Q: What is the target, and where does the binder sit?

A: It is an MPN domain-containing protein from Pasteurellaceae, possibly a single domain of it. A 69-residue minibinder lies against a largely helical site with adjoining loops and strands. All structures and outcomes here are model predictions, so experiments might show something different.

Q: Here is the target sequence: MNTQHNQSTWQEKLQKATALLEEILRENPVVYRSNKEIIFNTSDSAIKFCSAKIGFSEREEFLVIFLDNKHCLIKAEIMFQGSINTTSVYPREIIKRGLQLNAAAAILSHNHPSGDVTPSQSDQLITQKIKQACELVDIRIIDHIVVAPNDHYSFLEQSDM

And the starting binder, our first reference: QPPYYSEKLKEVFISLFLSLYQIYKNGGKVTDIFKEVAQDLFDEIKKFYPKGAPKIIELKKKLDEILNQ

Here is the predicted structure of the unmutated complex.
């Protein structure tokens, strides 16, 4: 591996920062609980994290942020890629991962490379399917956040959850 | 070059930087990687502002606190 010490792209810097933040929050959630910019108990902090993680991706990605009972971060994972619909996003995989991580809640997110964050009918259907499935195993789906390079849509903020 | 003239991207970089600063203020461990990431975020934020902008002066003071750990 050559030494790449001066040529990080803005995307690489963004991903390194989100990875570091995730690691810190995972390791020391009690120390950082009181800071709303660090914990996912507000839509704004969740929106900014999702935007940083997938908001500038050139392909559609589906991110799941697994949270404990106090909405502290357990793990943020891009779980599906490509067209986001009821045949490409699998609630059983979200449930399986959430149970492995002992998650109490989750935030869903995906990006629209087109820039238009208006949820499709497919987005609405998959959101309700995941919410209902996870509810049966006591995993609360708090929000679904659609992100694009210059915009976002929060189902929670729009009373669509 | 990225869409770094994007208002949203600027807000994301600032939010991440301020999150690191708050971790430091709350007594979080400031490793060499922590300092490197804080510096990287600051360098990206500078690209959105003219030289000498008050926001950059403010953020530089916070960065210097982090780097002096």
């Amino acid at each position: 591996m050559n030494t790449q010490h001066n040529q990080s792209t803005w995307q690489e810097k963004l991903q390194k920062a989100t990875a570091l933040l995730e690691e810190i929050l995972r390791e020391n959630p009690v120390v950082y609980r009181s800071n709303k910019e660090i914990i996912f108990n507000t839509s704004d902090s969740a929106i900014k994290f999702c935007s940083a993680k997938i908001g500038f991706s050139e392909r559609e990605e589906f991110l799941v942020i697994f949270l404990d009972n106090k909405h502290c971060l357990i793990k943020a994972e891009i779980m599906f890629q490509g067209s986001i619909n009821t045949t490409s996003v699998y609630p059983r995989e979200i449930i399986k991962r959430g149970l492995q991580l002992n998650a109490a809640a989750a935030i869903l997110s995906h990006n629209h490379p087109s820039g238009d964050v208006t949820p499709s009918q497919s987005d609405q259907l998959i959101t309700q399917k995941i919410k209902q499935a996870c509810e049966l195993v006591d995993i609360r789906i708090i929000d679904h956040i659609v992100v694009a390079p210059n915009d976002h849509y929060s189902f929670l903020e729009q009373s669509d959850m | 070059q990225p869409p770094y003239y994007s208002e949203k991207l600027k807000e994301v970089f600032i939010s991440l930087f301020l999150s690191l600063y708050q971790i430091y203020k709350n007594g979080g461990k400031v490793t060499d990687i922590f300092k490197e990431v804080a510096q990287d975020l600051f360098d990206e934020i500078k690209k959105f502002y003219p030289k000498g902008a008050p926001k950059i002066i403010e953020l530089k003071k916070k960065l210097d606190e982090i780097l002096n750990q």

What happens with the binder mutations P3A and L16V?

A: The mutant ranks lower. In the binder's opening loop, A3 loses proline's contact with target W10. In helix 1, L16 rests against target T18 and A52, whereas the shorter valine only grazes the surface. Either loss could matter.

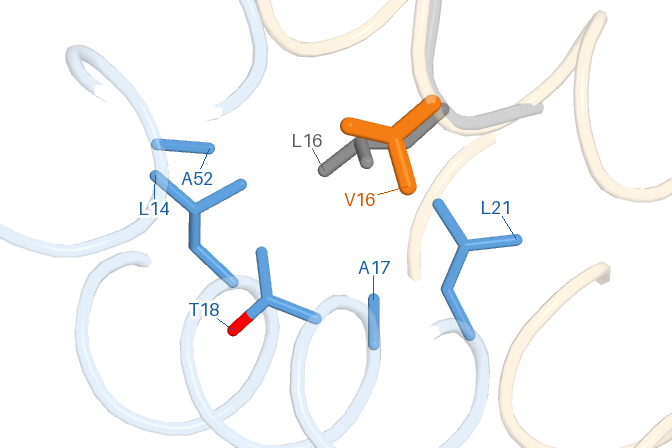
L16V, with the old side chain gray, the new one orange, and target L14, A17, T18, L21 and A52 blue. Each close-up shows one of several predicted models, with close polar atoms joined by dashes; the discussion ignores those that don't recur across predictions.

Q: What about K8L with N26R, both in helix 1?

A: They are predicted to be tolerated, with no clear gain, so the reference stays. L8 gives up a hydrogen bond to target H152 but touches target K48, which also gains a salt bridge with binder E11. R26 hydrogen-bonds to target S34. These exchanges may balance.

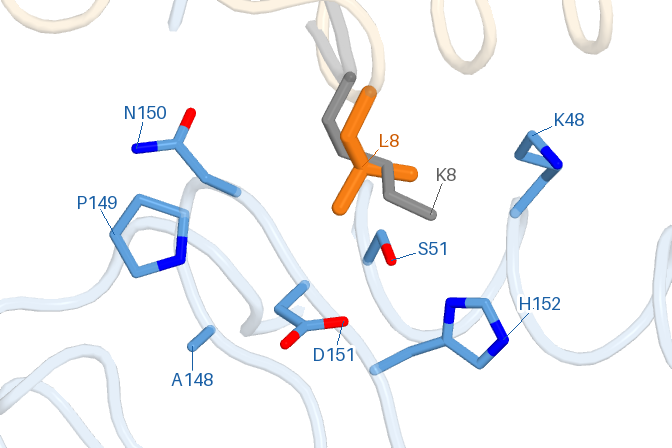
K8L near target K48, N150, D151 and H152.

Q: And F34E with V37I, in helix 2?

A: Predicted affinity is far lower. F34 covers target L20 and I24, while glutamate keeps only the first and puts charge beside a hydrophobic patch, a plausible penalty. I37 retains valine's partners, though its extra bulk could contribute.

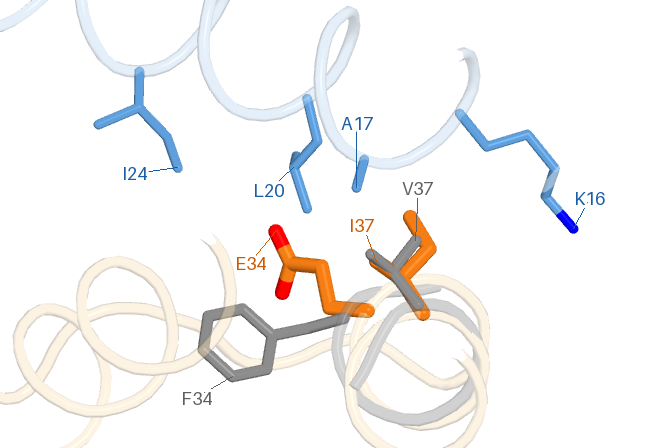
V37I and F34E beside target K16, A17, L20 and I24.

Q: How do I23Q and E44H fare?

A: They are predicted to be very damaging, and the mutant cannot be placed reliably. In the reference, I23 nestles among target I24, Y32 and I38, while E44 touches target W10 and forms a salt bridge with K13. Polar glutamine and mostly uncharged histidine probably fill those roles poorly.

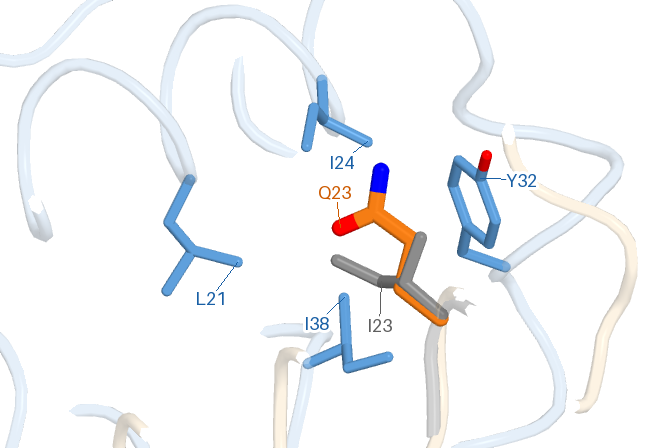
I23Q laid onto the reference pose, with target L21, I24, Y32 and I38.

Q: What about V12D with V37I?

A: This pair is expected to reduce affinity sharply, leaving the binding arrangement uncertain. V12 in helix 1 sits against target A52, where burying aspartate's charge would probably be costly. The share due to V37I is unknown.

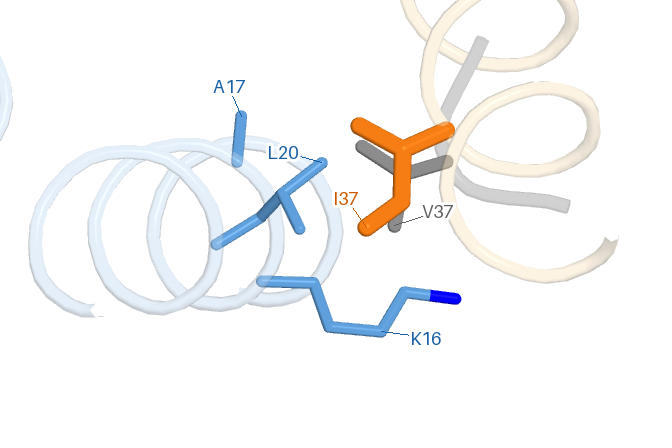
V37I with target K16, A17 and L20.

Q: And Q22Y with K62L?

A: The mutant ranks far lower, with no dependable placement. Q22 touches target N35, and a rigid aromatic ring may fit badly there. K62 in helix 3 has no lasting target contact, so the contacts cannot explain any part it plays.

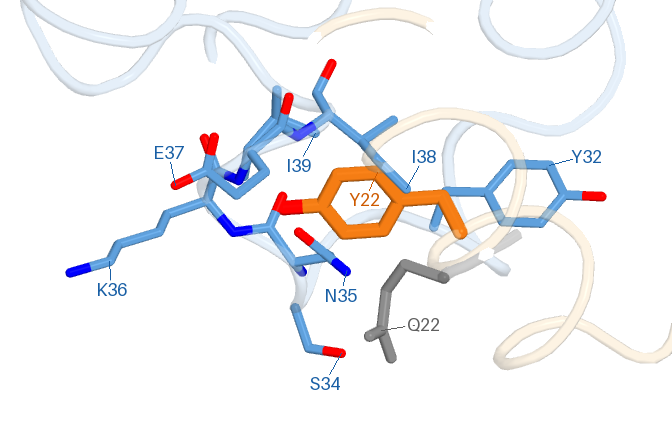
Q22Y laid onto the reference pose, near target Y32, N35 and E37.

Q: What do L9I and F34Q do?

A: They are predicted to impair binding severely, and the complex becomes uncertain. L9 in helix 1 lies against target W10 and F56, where isoleucine's different branching may be awkward. Glutamine also removes the ring covering target L20 and I24.

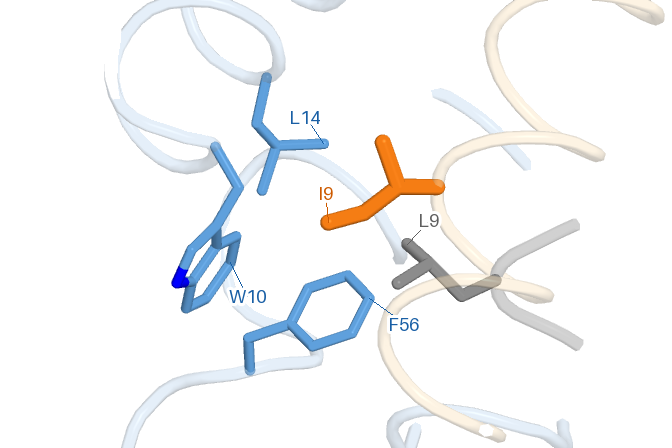
L9I with target W10, L14 and F56.

Q: How about K8P with V37I?

A: Predicted affinity is much lower. P8 loses the hydrogen bond to target H152 and the contact with D151. The binder shifts, making some new contacts but separating its P3, S6 and V12 from their former partners. Proline lacks a backbone NH and may distort helix 1, although V37I could also be responsible.

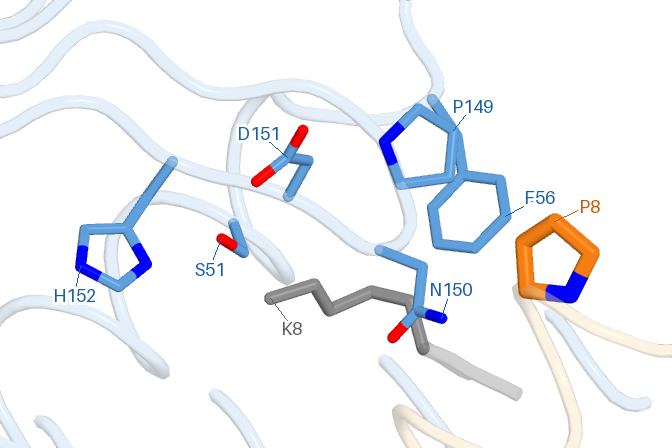
K8P near target P149, N150, D151 and H152.

Q: And P2I with D40P?

A: These are predicted to be highly damaging, and no trustworthy arrangement emerges. In the reference, P2 touches target W10 and D40 touches target K13. A proline within helix 2 could disrupt that binding face, though its effect cannot be separated from the loop mutation.

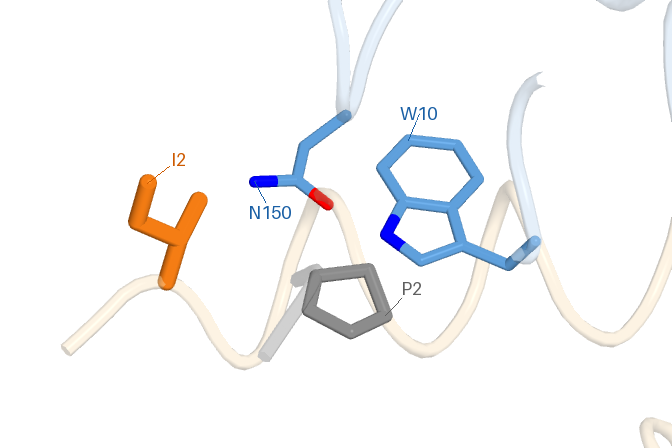
P2I laid onto the reference pose, with target W10 and N150.

Q: What about S6T with F13Y?

A: The mutant ranks about level with the reference, which is kept. T6 loses the loop's hydrogen bond to target N150. Y13 still touches target L14, and trades packing against W10 for a hydrogen bond to its backbone, perhaps offsetting that loss.

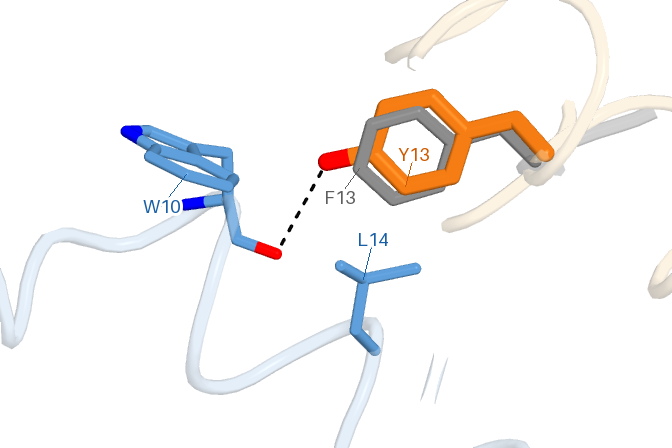
F13Y beside target W10 and L14.

Q: How do L20V and E44G compare?

A: They are expected to reduce affinity greatly, and the binder's position is unresolved. Binder L20 only brushes target L20. Glycine removes the side chain that meets target W10 and pairs with K13, and its flexibility may also loosen helix 2.

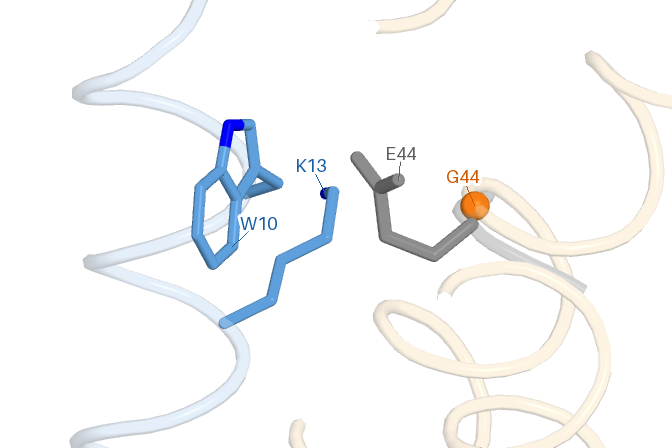
E44G with target W10 and K13.

Q: And S6N with Q22R?

A: This pair is predicted to improve binding, and the mutant becomes the reference. N6 keeps the hydrogen bond to target N150 and adds one to the backbone of P149. R22 still touches target N35, and its positive charge pairs with E37. Both longer side chains seem to reach additional polar partners, so either could supply the gain.

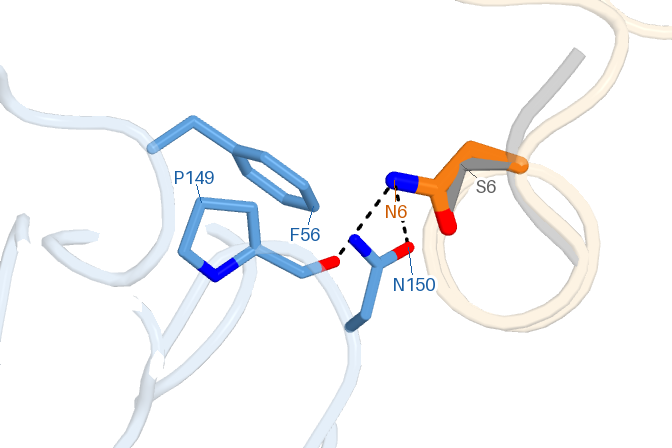
S6N near target F56, P149 and N150.

Q: On that background, what about L9M with F13L?

A: The mutant ranks lower. M9 keeps target W10 and F56 and adds L14, but binder L13 loses phenylalanine's contact with W10. Losing that ring may outweigh the gains, which include a salt bridge between binder D40 and target K16. Methionine's flexibility could also cost something.

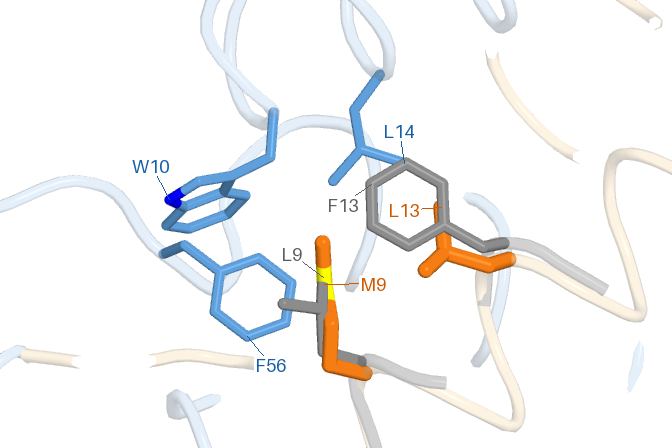
L9M and F13L with target W10, L14 and F56.

Q: What comes of K8V with S19Y?

A: Predicted affinity is essentially unchanged, so neither is kept. V8 touches target N150 but loses D151 and H152. Y19 in helix 1 stays against target L21, reaches I39, and hydrogen-bonds to S45 where serine bonded to E37. Binder R22 also leaves target N35. Gains and losses seem to cancel.

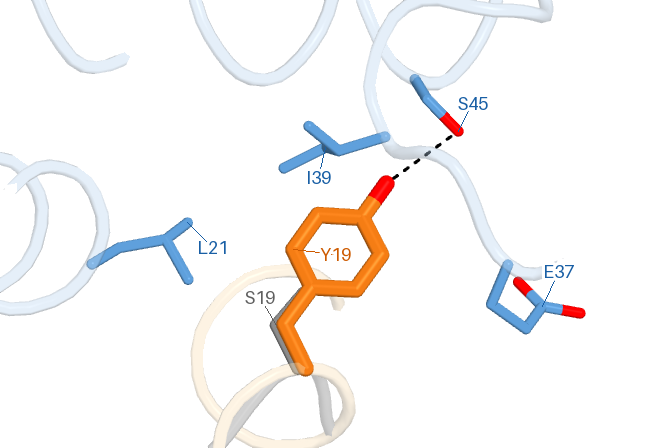
S19Y among target L21, E37, I39 and S45.

Q: And N6F with R22Y?

A: They are predicted to impair binding heavily. Phenylalanine cannot make asparagine's hydrogen bonds to target P149 and N150. Y22 loses the salt bridge to target E37 and merely skims N35. New contacts from binder Y5 to target F56 and P149 apparently fail to compensate.

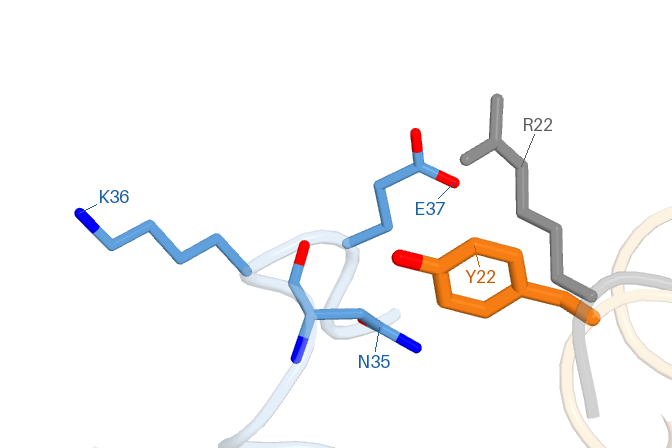
R22Y beside target N35, K36 and E37.

Q: How about K8L with S15F?

A: The pair is predicted to be advantageous, making this mutant the reference. In helix 1, S15 touches only target K48, whereas phenylalanine spreads across S45, K48 and F49. L8 stays against target N150 and D151 without bonding to H152, while binder L20 and F34 lose some packing. Since K8L appeared in a neutral pair earlier, the ring's added coverage is a plausible cause, but no mutant isolates it.

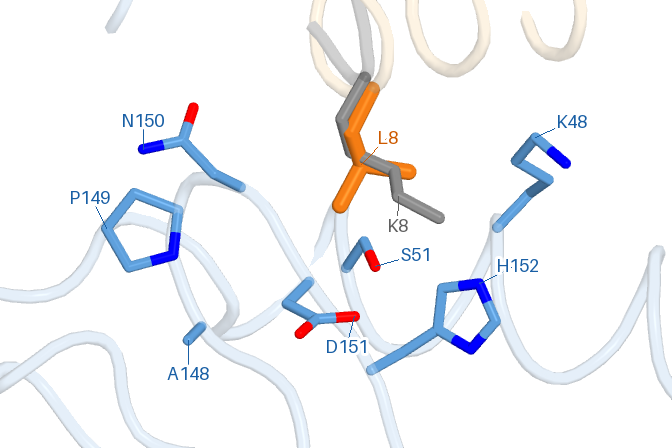
K8L with target K48, N150, D151 and H152.

Q: What about L9D with L16S?

A: The mutant ranks far lower and has no reliable placement. Aspartate would put charge where L9 meets the rings of target W10 and F56. L16 contacts the target only lightly in this reference, but serine would further thin the hydrophobic face of helix 1.

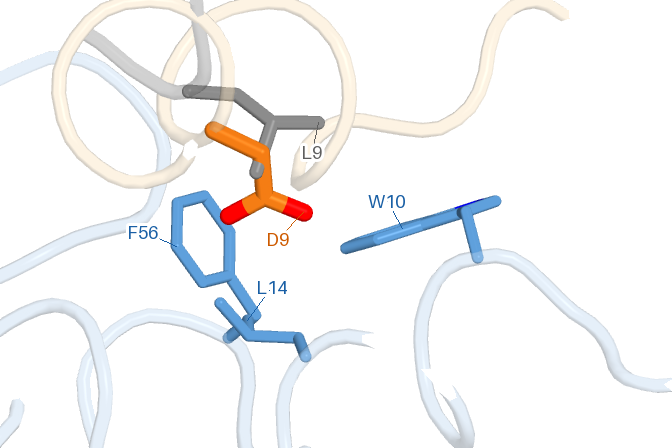
L9D laid onto the reference pose, with target W10, L14 and F56.

Q: Which design is best overall?

A: The one carrying S6N, K8L, S15F and Q22R. It ranks far higher than the start, and its interface is predicted with confidence. Its sequence is: QPPYYNELLKEVFIFLFLSLYRIYKNGGKVTDIFKEVAQDLFDEIKKFYPKGAPKIIELKKKLDEILNQ

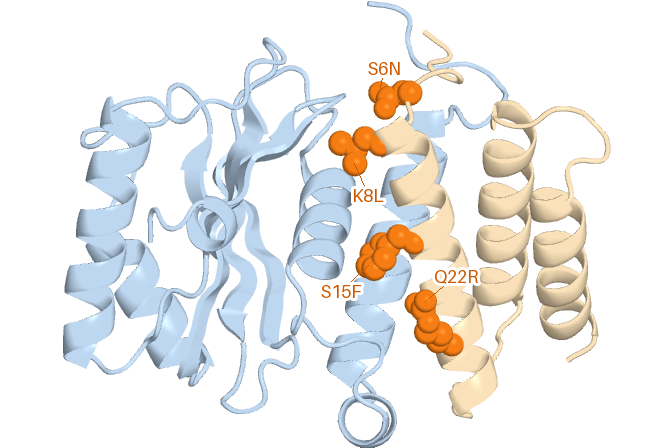
The final complex, with the target pale blue, the binder pale orange, and side chains differing from the start as orange spheres.

Q: So what does this target want from a binder?

A: The predictions favor a hydrophobic face across two helices, though paired mutations make individual roles inferences. Binder L9 and an aromatic residue at 13 meet target W10, V12 meets target A52, and F15 covers target K48 and F49. Binder I23, F34 and V37 cover the patch around target L20 and I24.

At the edges, they favor matched polar groups: N6 hydrogen-bonding to target P149 and N150, R22 beside target E37, and E44 paired with target K13. Binder positions 8 and 19 appear more permissive.

They disfavor charged or polar replacements on the hydrophobic face, smaller side chains at 16, aromatic rings at 6 and 22, and proline or glycine in the binding helices. V37I also warrants caution, since every mutant carrying it ranks far lower, although it never appears alone.